Designing a minibinder against a tail fiber assembly protein

The surface that this binder covered on its target, a tail fiber assembly protein from the Enterobacter cloacae complex, ran from a group of strands, across loops rich in nonpolar residues, to a helix bearing both hydrophobic and charged side chains. The binder had 80 residues in three helices. All structures and outcomes here were computed rather than measured, and real binding may differ.

Target sequence: MSDEYAIIRDGVVVNRIKYDGVSDYAVDDDATLEPCDESVLIGYFYKDGVFSSPPSVKISSEEMISLNSAEKEFRIEQAKAKIMVPQTKLLLGRDVSDAEKDYLNKWIDYIDKVQSLDVTESMVWPPIPE

Starting binder: NEEEEERRQIALYFKVVAYRLSKKLNENKLFKSPEEKKDAMQVIFDLIQILEKSPDKEEAQEAQRKLAILIEVMKKALEQ

Predicted complex (target, then binder):
């Protein structure tokens, strides 16, 4: 059998450990141990002896719009944090290298793309600049 | 392909669950400040991005493990 076990809480895999299945191993009162293989990921469900990937979440259009709005705000804040130092250099009149200008332009282009997204429609998040 | 779809579904699950828990924590005034809520959401969204998009399987799995821990912490805070 497997020497890997899933720690399960409320029907969800919250960790994977190596365990021999025989030695005493204590888990919290609201958790259980179940043998698993490497295909079982943290976040999978466990019910009646069966592991499964999470099903499609049921989420209303209203909640999805709210979630997408929160993620849009997060992505804009993330990008602003990335440009803060080069932007401050420009405001202070310091020289900014060509590499720093390219970095800044990539993140500003990303901000523009994210800001233009309509959270009430089907949308795809632009890739995060490297 | 099926692996990309699976990662997308796992990422969506964690995103929805973490968002719902953060709203409940906020409604119950369990964040010390608006900045604490913002910081928590930043960590959550950063981990979701890694989980869904990282080409490094080990990095994605570690992000998933961290998300499961954060969700458990939030659930425990609501149980007080």
């Amino acid at each position: 059998m497997s020497d890997e076990y899933a720690i399960i809480r409320d029907g969800v895999v919250v960790n994977r450990i190596k365990y021999d299945g025989v030695s005493d191993y204590a888990v919290d009162d609201d958790a259980t141990l179940e043998p698993c293989d490497e295909s079982v990921l943290i976040g999978y469900f466990y019910k009646d002896g069966v592991f499964s990937s999470p099903p499609s979440v049921k989420i209303s259009s209203e909640e999805m719009i709210s979630l997408n709005s929160a993620e849009k705000e997060f992505r804009i804040e993330q990008a602003k944090a990335k440009i803060m130092v080069p932007q401050t250099k420009l405001l202070l009149g310091r020289d900014v290298s060509d590499a720093e200008k390219d970095y800044l332009n990539k993140w500003i282009d990303y901000i523009d793309k994210v800001q233009s997204l309509d959270v009430t429609e089907s949308m795809v998040w632009p890739p995060i600049p490297e | 392909n099926e692996e990309e779809e699976e990662r997308r579904q796992i990422a969506l699950y964690f995103k929805v669950v973490a968002y719902r828990l953060s709203k409940k924590l906020n409604e119950n005034k369990l964040f010390k400040s608006p900045e604490e809520k913002k910081d928590a959401m930043q960590v959550i969204f950063d981990l979701i991005q890694i989980l869904e998009k990282s080409p490094d399987k080990e990095e994605a799995q570690e992000a998933q493990r961290k998300l499961a821990i954060l969700i458990e912490v939030m659930k425990k805070a609501l149980e007080q």

Each variant was compared with the parent sequence, meaning the best design up to that point.

The first variant carried Q49E in binder helix 2, where Gln49 lay against the target's Phe74 and Ile128 and hydrogen-bonded to its Gln78. What Q49E produced, in the prediction, was essentially unaltered binding. The glutamate formed a salt bridge with target Arg75 and a hydrogen bond to the Ile128 backbone, but gave up Phe74 and Gln78. Gains and losses probably cancelled, and the glutamine stayed.

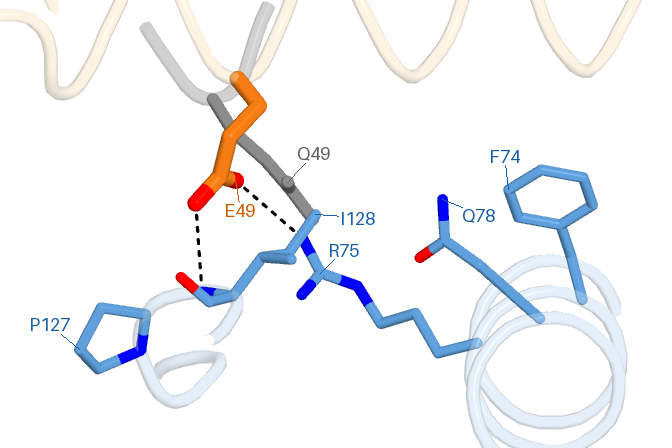
Q49E, with the old side chain gray, the new one orange, and target Phe74, Arg75, Gln78, Pro127 and Ile128 blue. The close-ups each come from a single predicted structure, whose polar contacts are dashed; the text goes by what most predictions agree on, which may be fewer bonds.

The edit D46E lengthened a helix 2 aspartate that rested on target Phe74. Introducing it increased the binder's predicted affinity, and this variant became the parent sequence. Glu46 still touched Phe74, and its extra methylene may have fitted the ring better while holding the charge farther away. Elsewhere, binder Glu6 lost its hydrogen bond to target Tyr44 and binder Gln64 loosened from target Ile42, so the contacts alone did not explain the gain.

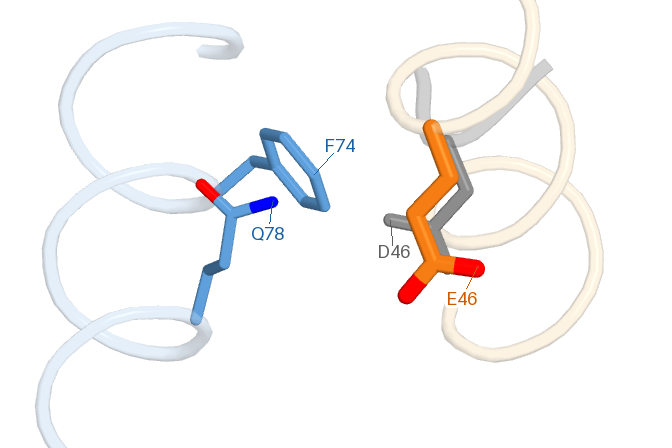
D46E beside target Phe74 and Gln78.

In helix 3, Q64I replaced a glutamine that now only grazed target Ile42, Tyr44 and Pro54. Under Q64I, the modelled affinity moved upward, and the edit was carried forward. Ile64 settled against target Val14, Ile42 and Gly43, while binder Glu6 regained its hold on Tyr44. A branched hydrocarbon probably suited this nonpolar patch better than an amide did.

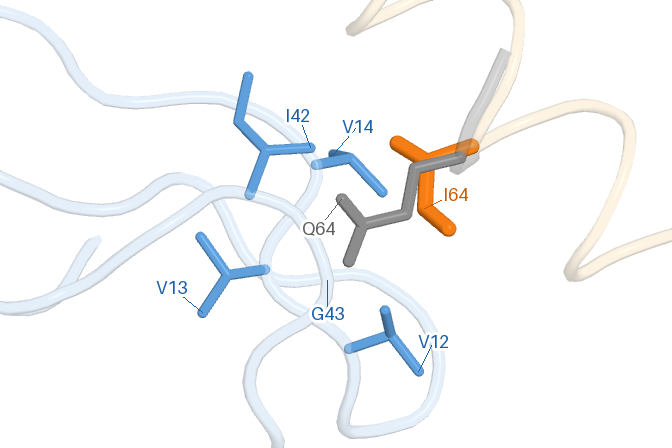
Q64I near target Val14, Ile42 and Gly43, with the old binder superimposed on the new pose.

F45L changed the binder's Phe45, in helix 2, which spanned Leu67, Ala70, Glu71 and Phe74 of the target helix. Upon this edit, the complex was predicted to form less readily, so phenylalanine was retained. Leucine kept the other contacts but missed Leu67, suggesting that the breadth of the ring mattered.

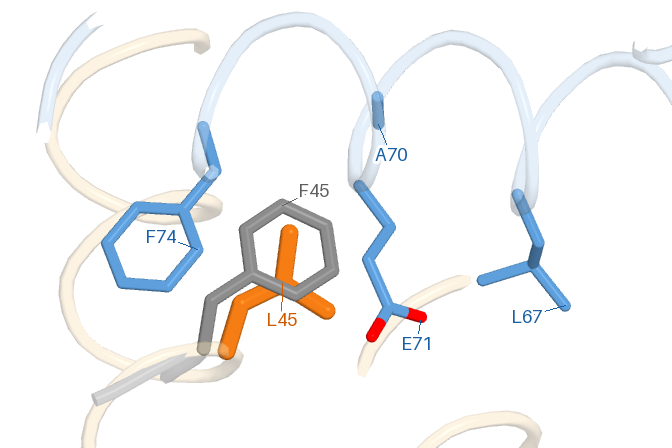
F45L facing target Leu67, Ala70, Glu71 and Phe74.

E2R reversed a charge at the start of helix 1, where Glu2 had no lasting contact with the target. The bottom line on E2R was that computed binding was about the same, and the edit was not kept. Arginine found no partner either, presumably because the position lay too far from the target.

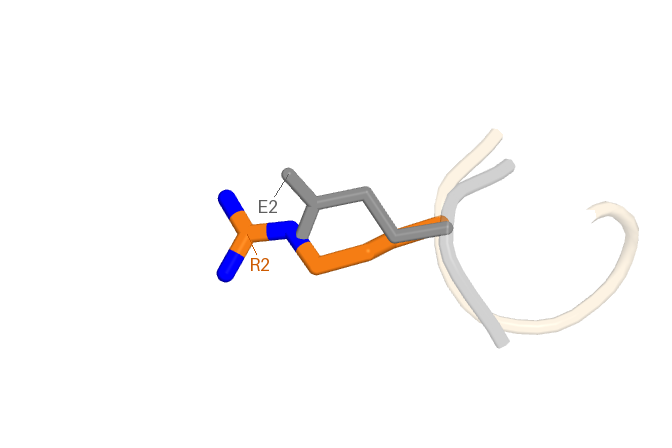
E2R, with no target residue near enough to be drawn.

Y19L removed a helix 1 tyrosine that hydrogen-bonded to target Ser66 and leaned on both Ser66 and Leu67. In terms of predicted binding, it was a step backward from the parent sequence. Leucine touched target Glu63, Ser66 and Leu67 but could not supply the hydrogen bond, a likely cause of the decline. Binder Phe45 also slipped off target Leu67, and binder Ile64 off target Gly43.

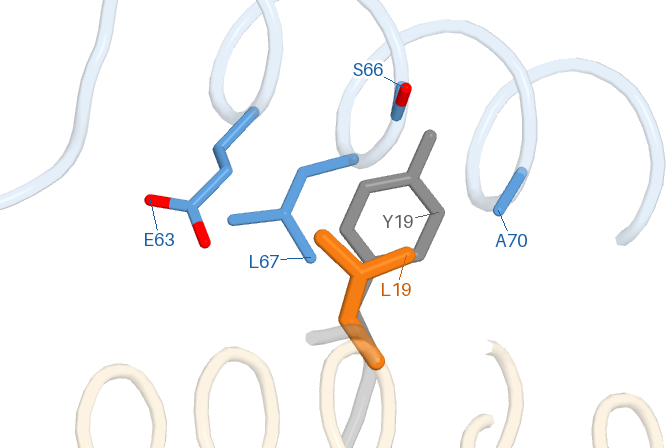
Y19L with target Glu63, Ser66, Leu67 and Ala70.

Y19M put methionine in place of the same tyrosine beside target Ser66 and Leu67. What it produced in the model was weaker binding, and Tyr19 remained. Methionine touched the same residues as leucine had and likewise lacked the hydrogen bond, while binder Ile64 again left target Gly43. A flexible nonpolar chain apparently could not replace the ring and its hydroxyl.

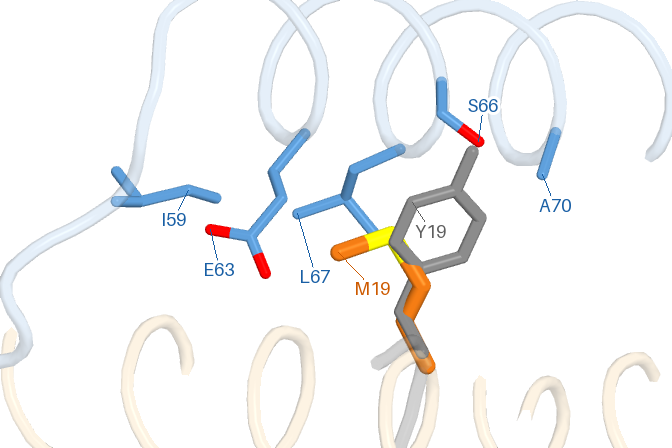
Y19M among target Ile59, Glu63, Ser66, Leu67 and Ala70.

R65E reversed the charge of a helix 3 arginine that lay against target Arg9. Introducing it left the expected affinity roughly unchanged, and the parent sequence stood. Glu65 touched target Val14 instead, while binder Glu72 came close to the similarly charged target Asp10. One repulsion may simply have been traded for another.

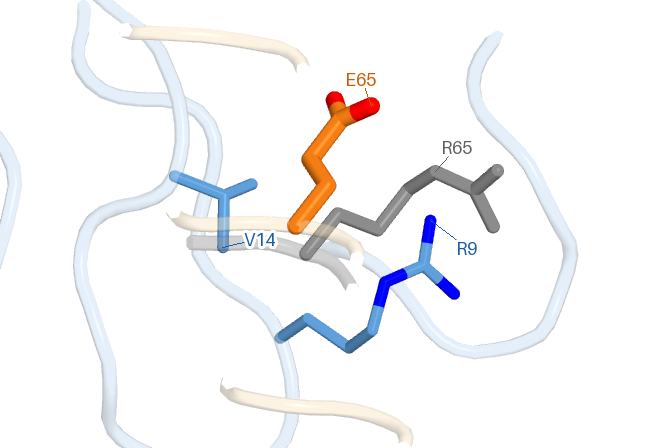
R65E near target Arg9 and Val14.

F45M returned to the binder phenylalanine that stretched from target Leu67 to Phe74. Under this edit, the computed affinity moved downward, and the variant was set aside. Methionine, like leucine, lost Leu67, which again pointed to a need for a broad side chain. Binder Lys38 also lost its salt bridge to target Glu77, and binder Glu72 approached target Asp10.

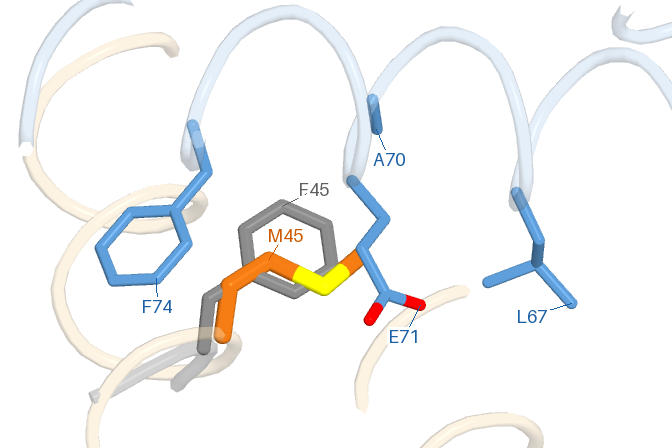
F45M against target Leu67, Ala70, Glu71 and Phe74.

F45T exchanged that same ring on the target helix for a small, polar threonine. Upon F45T, the modelled complex formed less readily, and the edit was dropped. Threonine reached only target Phe74, and the bridge from binder Lys38 to target Glu77 was again absent. The side chain was probably too short to cover this surface.

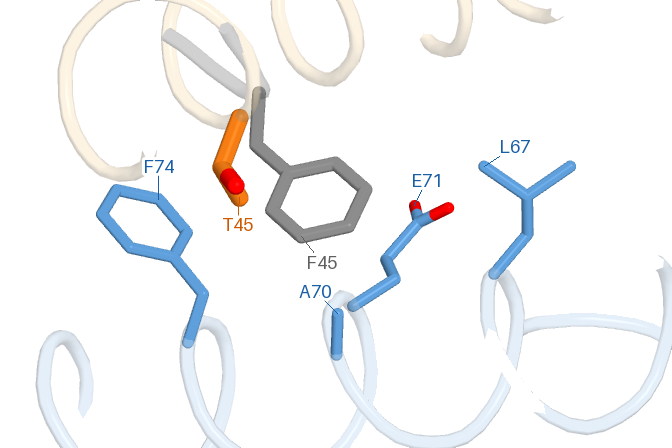
F45T opposite target Leu67, Ala70, Glu71 and Phe74.

K23P altered a helix 1 lysine that made no consistent target contact. The bottom line was far poorer predicted binding, and the variant was discarded. Proline did not engage the target either, but contacts shifted elsewhere: among other changes, binder Tyr13 lost target Pro54 and binder Phe45 lost target Leu67. Proline lacks the backbone NH that a helix uses for hydrogen bonding, so it probably distorted helix 1.

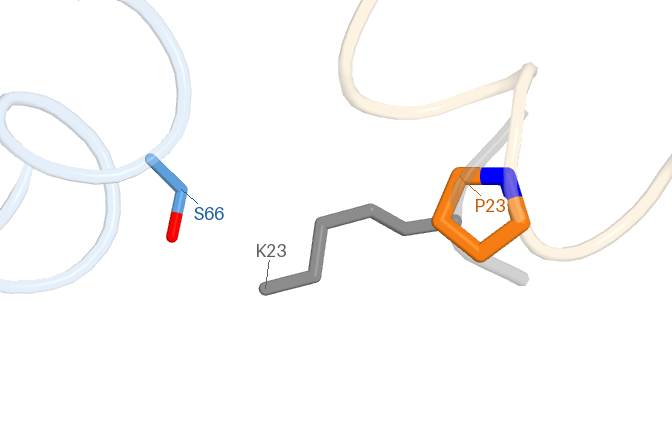
K23P near target Ser66.

K23Q gave the same unengaged position a glutamine. In terms of modelled binding, it was neither a gain nor a loss, and the lysine stayed. Gln23 merely brushed target Ser66. Since the charge seemed dispensable, the proline result was more plausibly a backbone effect.

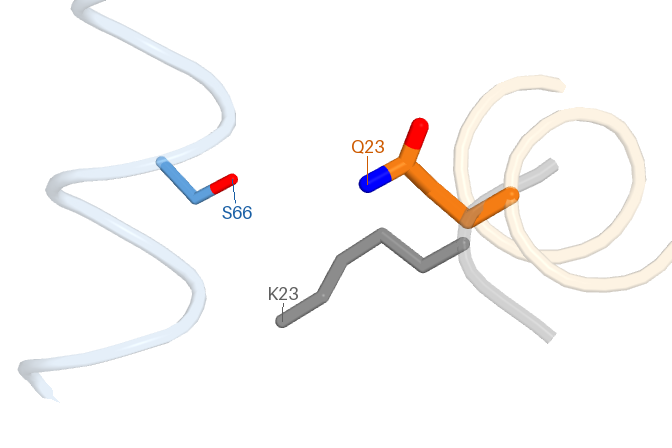
K23Q near target Ser66.

E46D shortened the binder glutamate resting on target Phe74 back to aspartate, now with Ile64 present. What this produced was weaker predicted binding, so Glu46 was kept. Aspartate still touched Phe74, leaving no explanation in the contacts, but edits in both directions agreed in favoring the longer side chain.

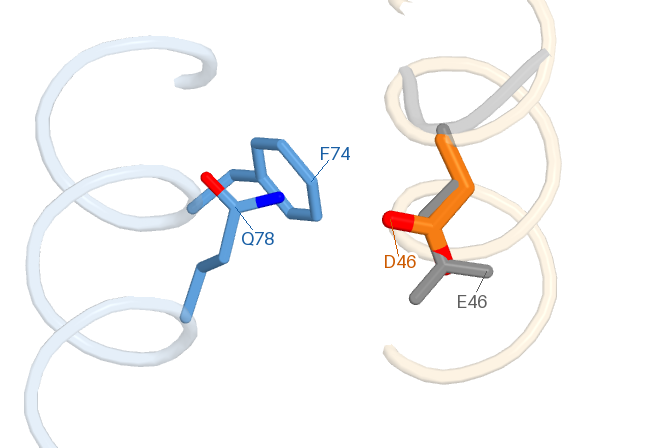
E46D beside target Phe74 and Gln78.

A68L enlarged a helix 3 alanine that had no stable contact with the target. Introducing A68L increased the computed affinity, and the variant became the parent sequence. Leu68 reached Val12 on a target strand, although binder Ile64 lost target Gly43. The leucine probably buried nonpolar surface that alanine had left uncovered.

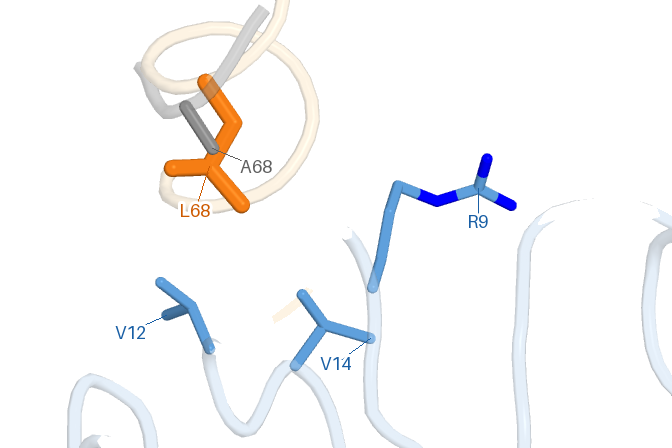
A68L with target Arg9, Val12 and Val14.

A60L made the same substitution earlier in helix 3, where Ala60 just skimmed target Ile42. Under A60L, the predicted affinity moved sharply downward, and alanine was retained. Leucine still hardly met Ile42. Binder Phe14 lost target Val12, and binder Lys15 lost both target Leu67 and its salt bridge to Glu71, which now met binder Tyr19 and lay near the negative binder Glu52. Such distant changes suggested that the added bulk had shifted the helices or their seating on the target.

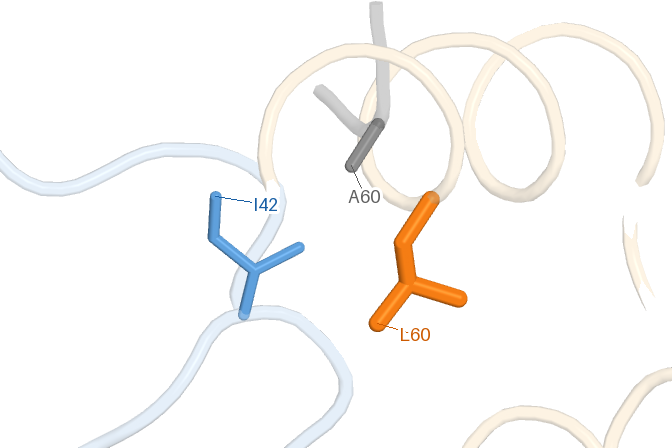
A60L beside target Ile42, with the old binder superimposed on the new pose.

Y19L was then tried with Leu68 in place, the binder's tyrosine still hydrogen-bonding to target Ser66 and touching Leu67. Upon this edit, the complex was expected to form less readily, and Tyr19 stayed. Leucine touched both residues without the hydrogen bond, again the likely cost. Binder Lys38 and Gln42 gained contact with target Glu77, but binder Glu6 and Phe14 lost packing against the target strands.

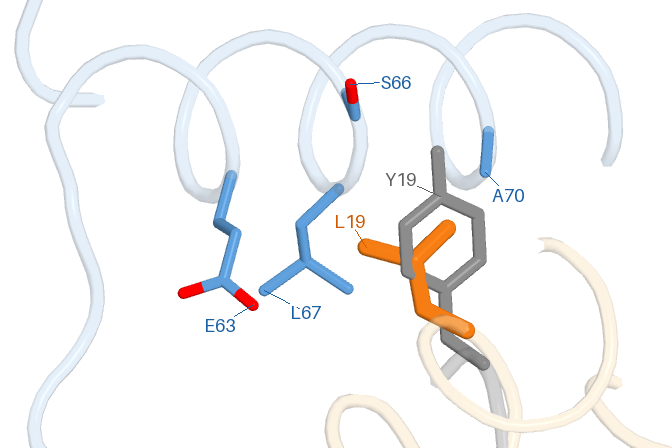
Y19L facing target Glu63, Ser66, Leu67 and Ala70.

The best design overall combined D46E, Q64I and A68L. It was predicted to bind far better than the starting binder, and its interface was modelled with confidence.

Final binder: NEEEEERRQIALYFKVVAYRLSKKLNENKLFKSPEEKKDAMQVIFELIQILEKSPDKEEAQEAIRKLLILIEVMKKALEQ

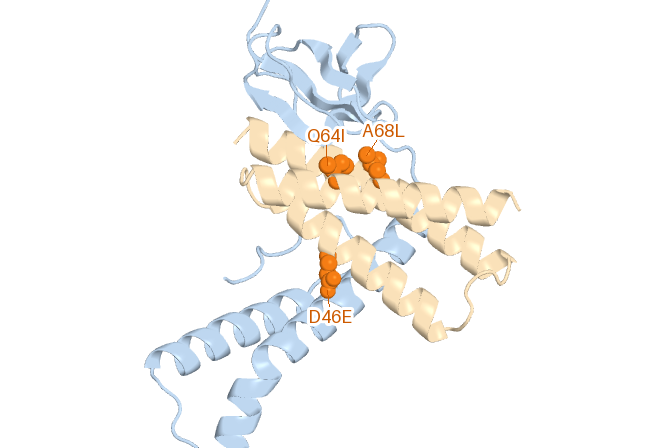
The whole final complex, with the target pale blue, the binder pale orange, and side chains that differ from the start as orange spheres.

Along the target helix, the predictions favored aromatic side chains on the binder: Phe45 to span target Leu67 through Phe74, and Tyr19 to pack while hydrogen-bonding to target Ser66. They also preferred glutamate to aspartate at binder position 46, beside target Phe74. Around the strands, they favored branched hydrophobic residues, with binder Ile64 on target Val14 and Ile42, and binder Leu68 on target Val12.

Much of the remaining modelled interface came from positions that were never edited. The binder's Ile10, Leu12, Tyr13, Phe14 and Val16 covered the strands and loops, while its Lys15, Arg20, Lys38 and Lys53 paired with target Glu71, Glu63, Glu77 and Glu130, respectively. Charge changes at binder positions 2, 49 and 65, and glutamine at 23, made little predicted difference. The choices to avoid, by these predictions, were smaller nonaromatic residues at 19 and 45 and, most of all, proline at 23 and a bulky leucine at 60.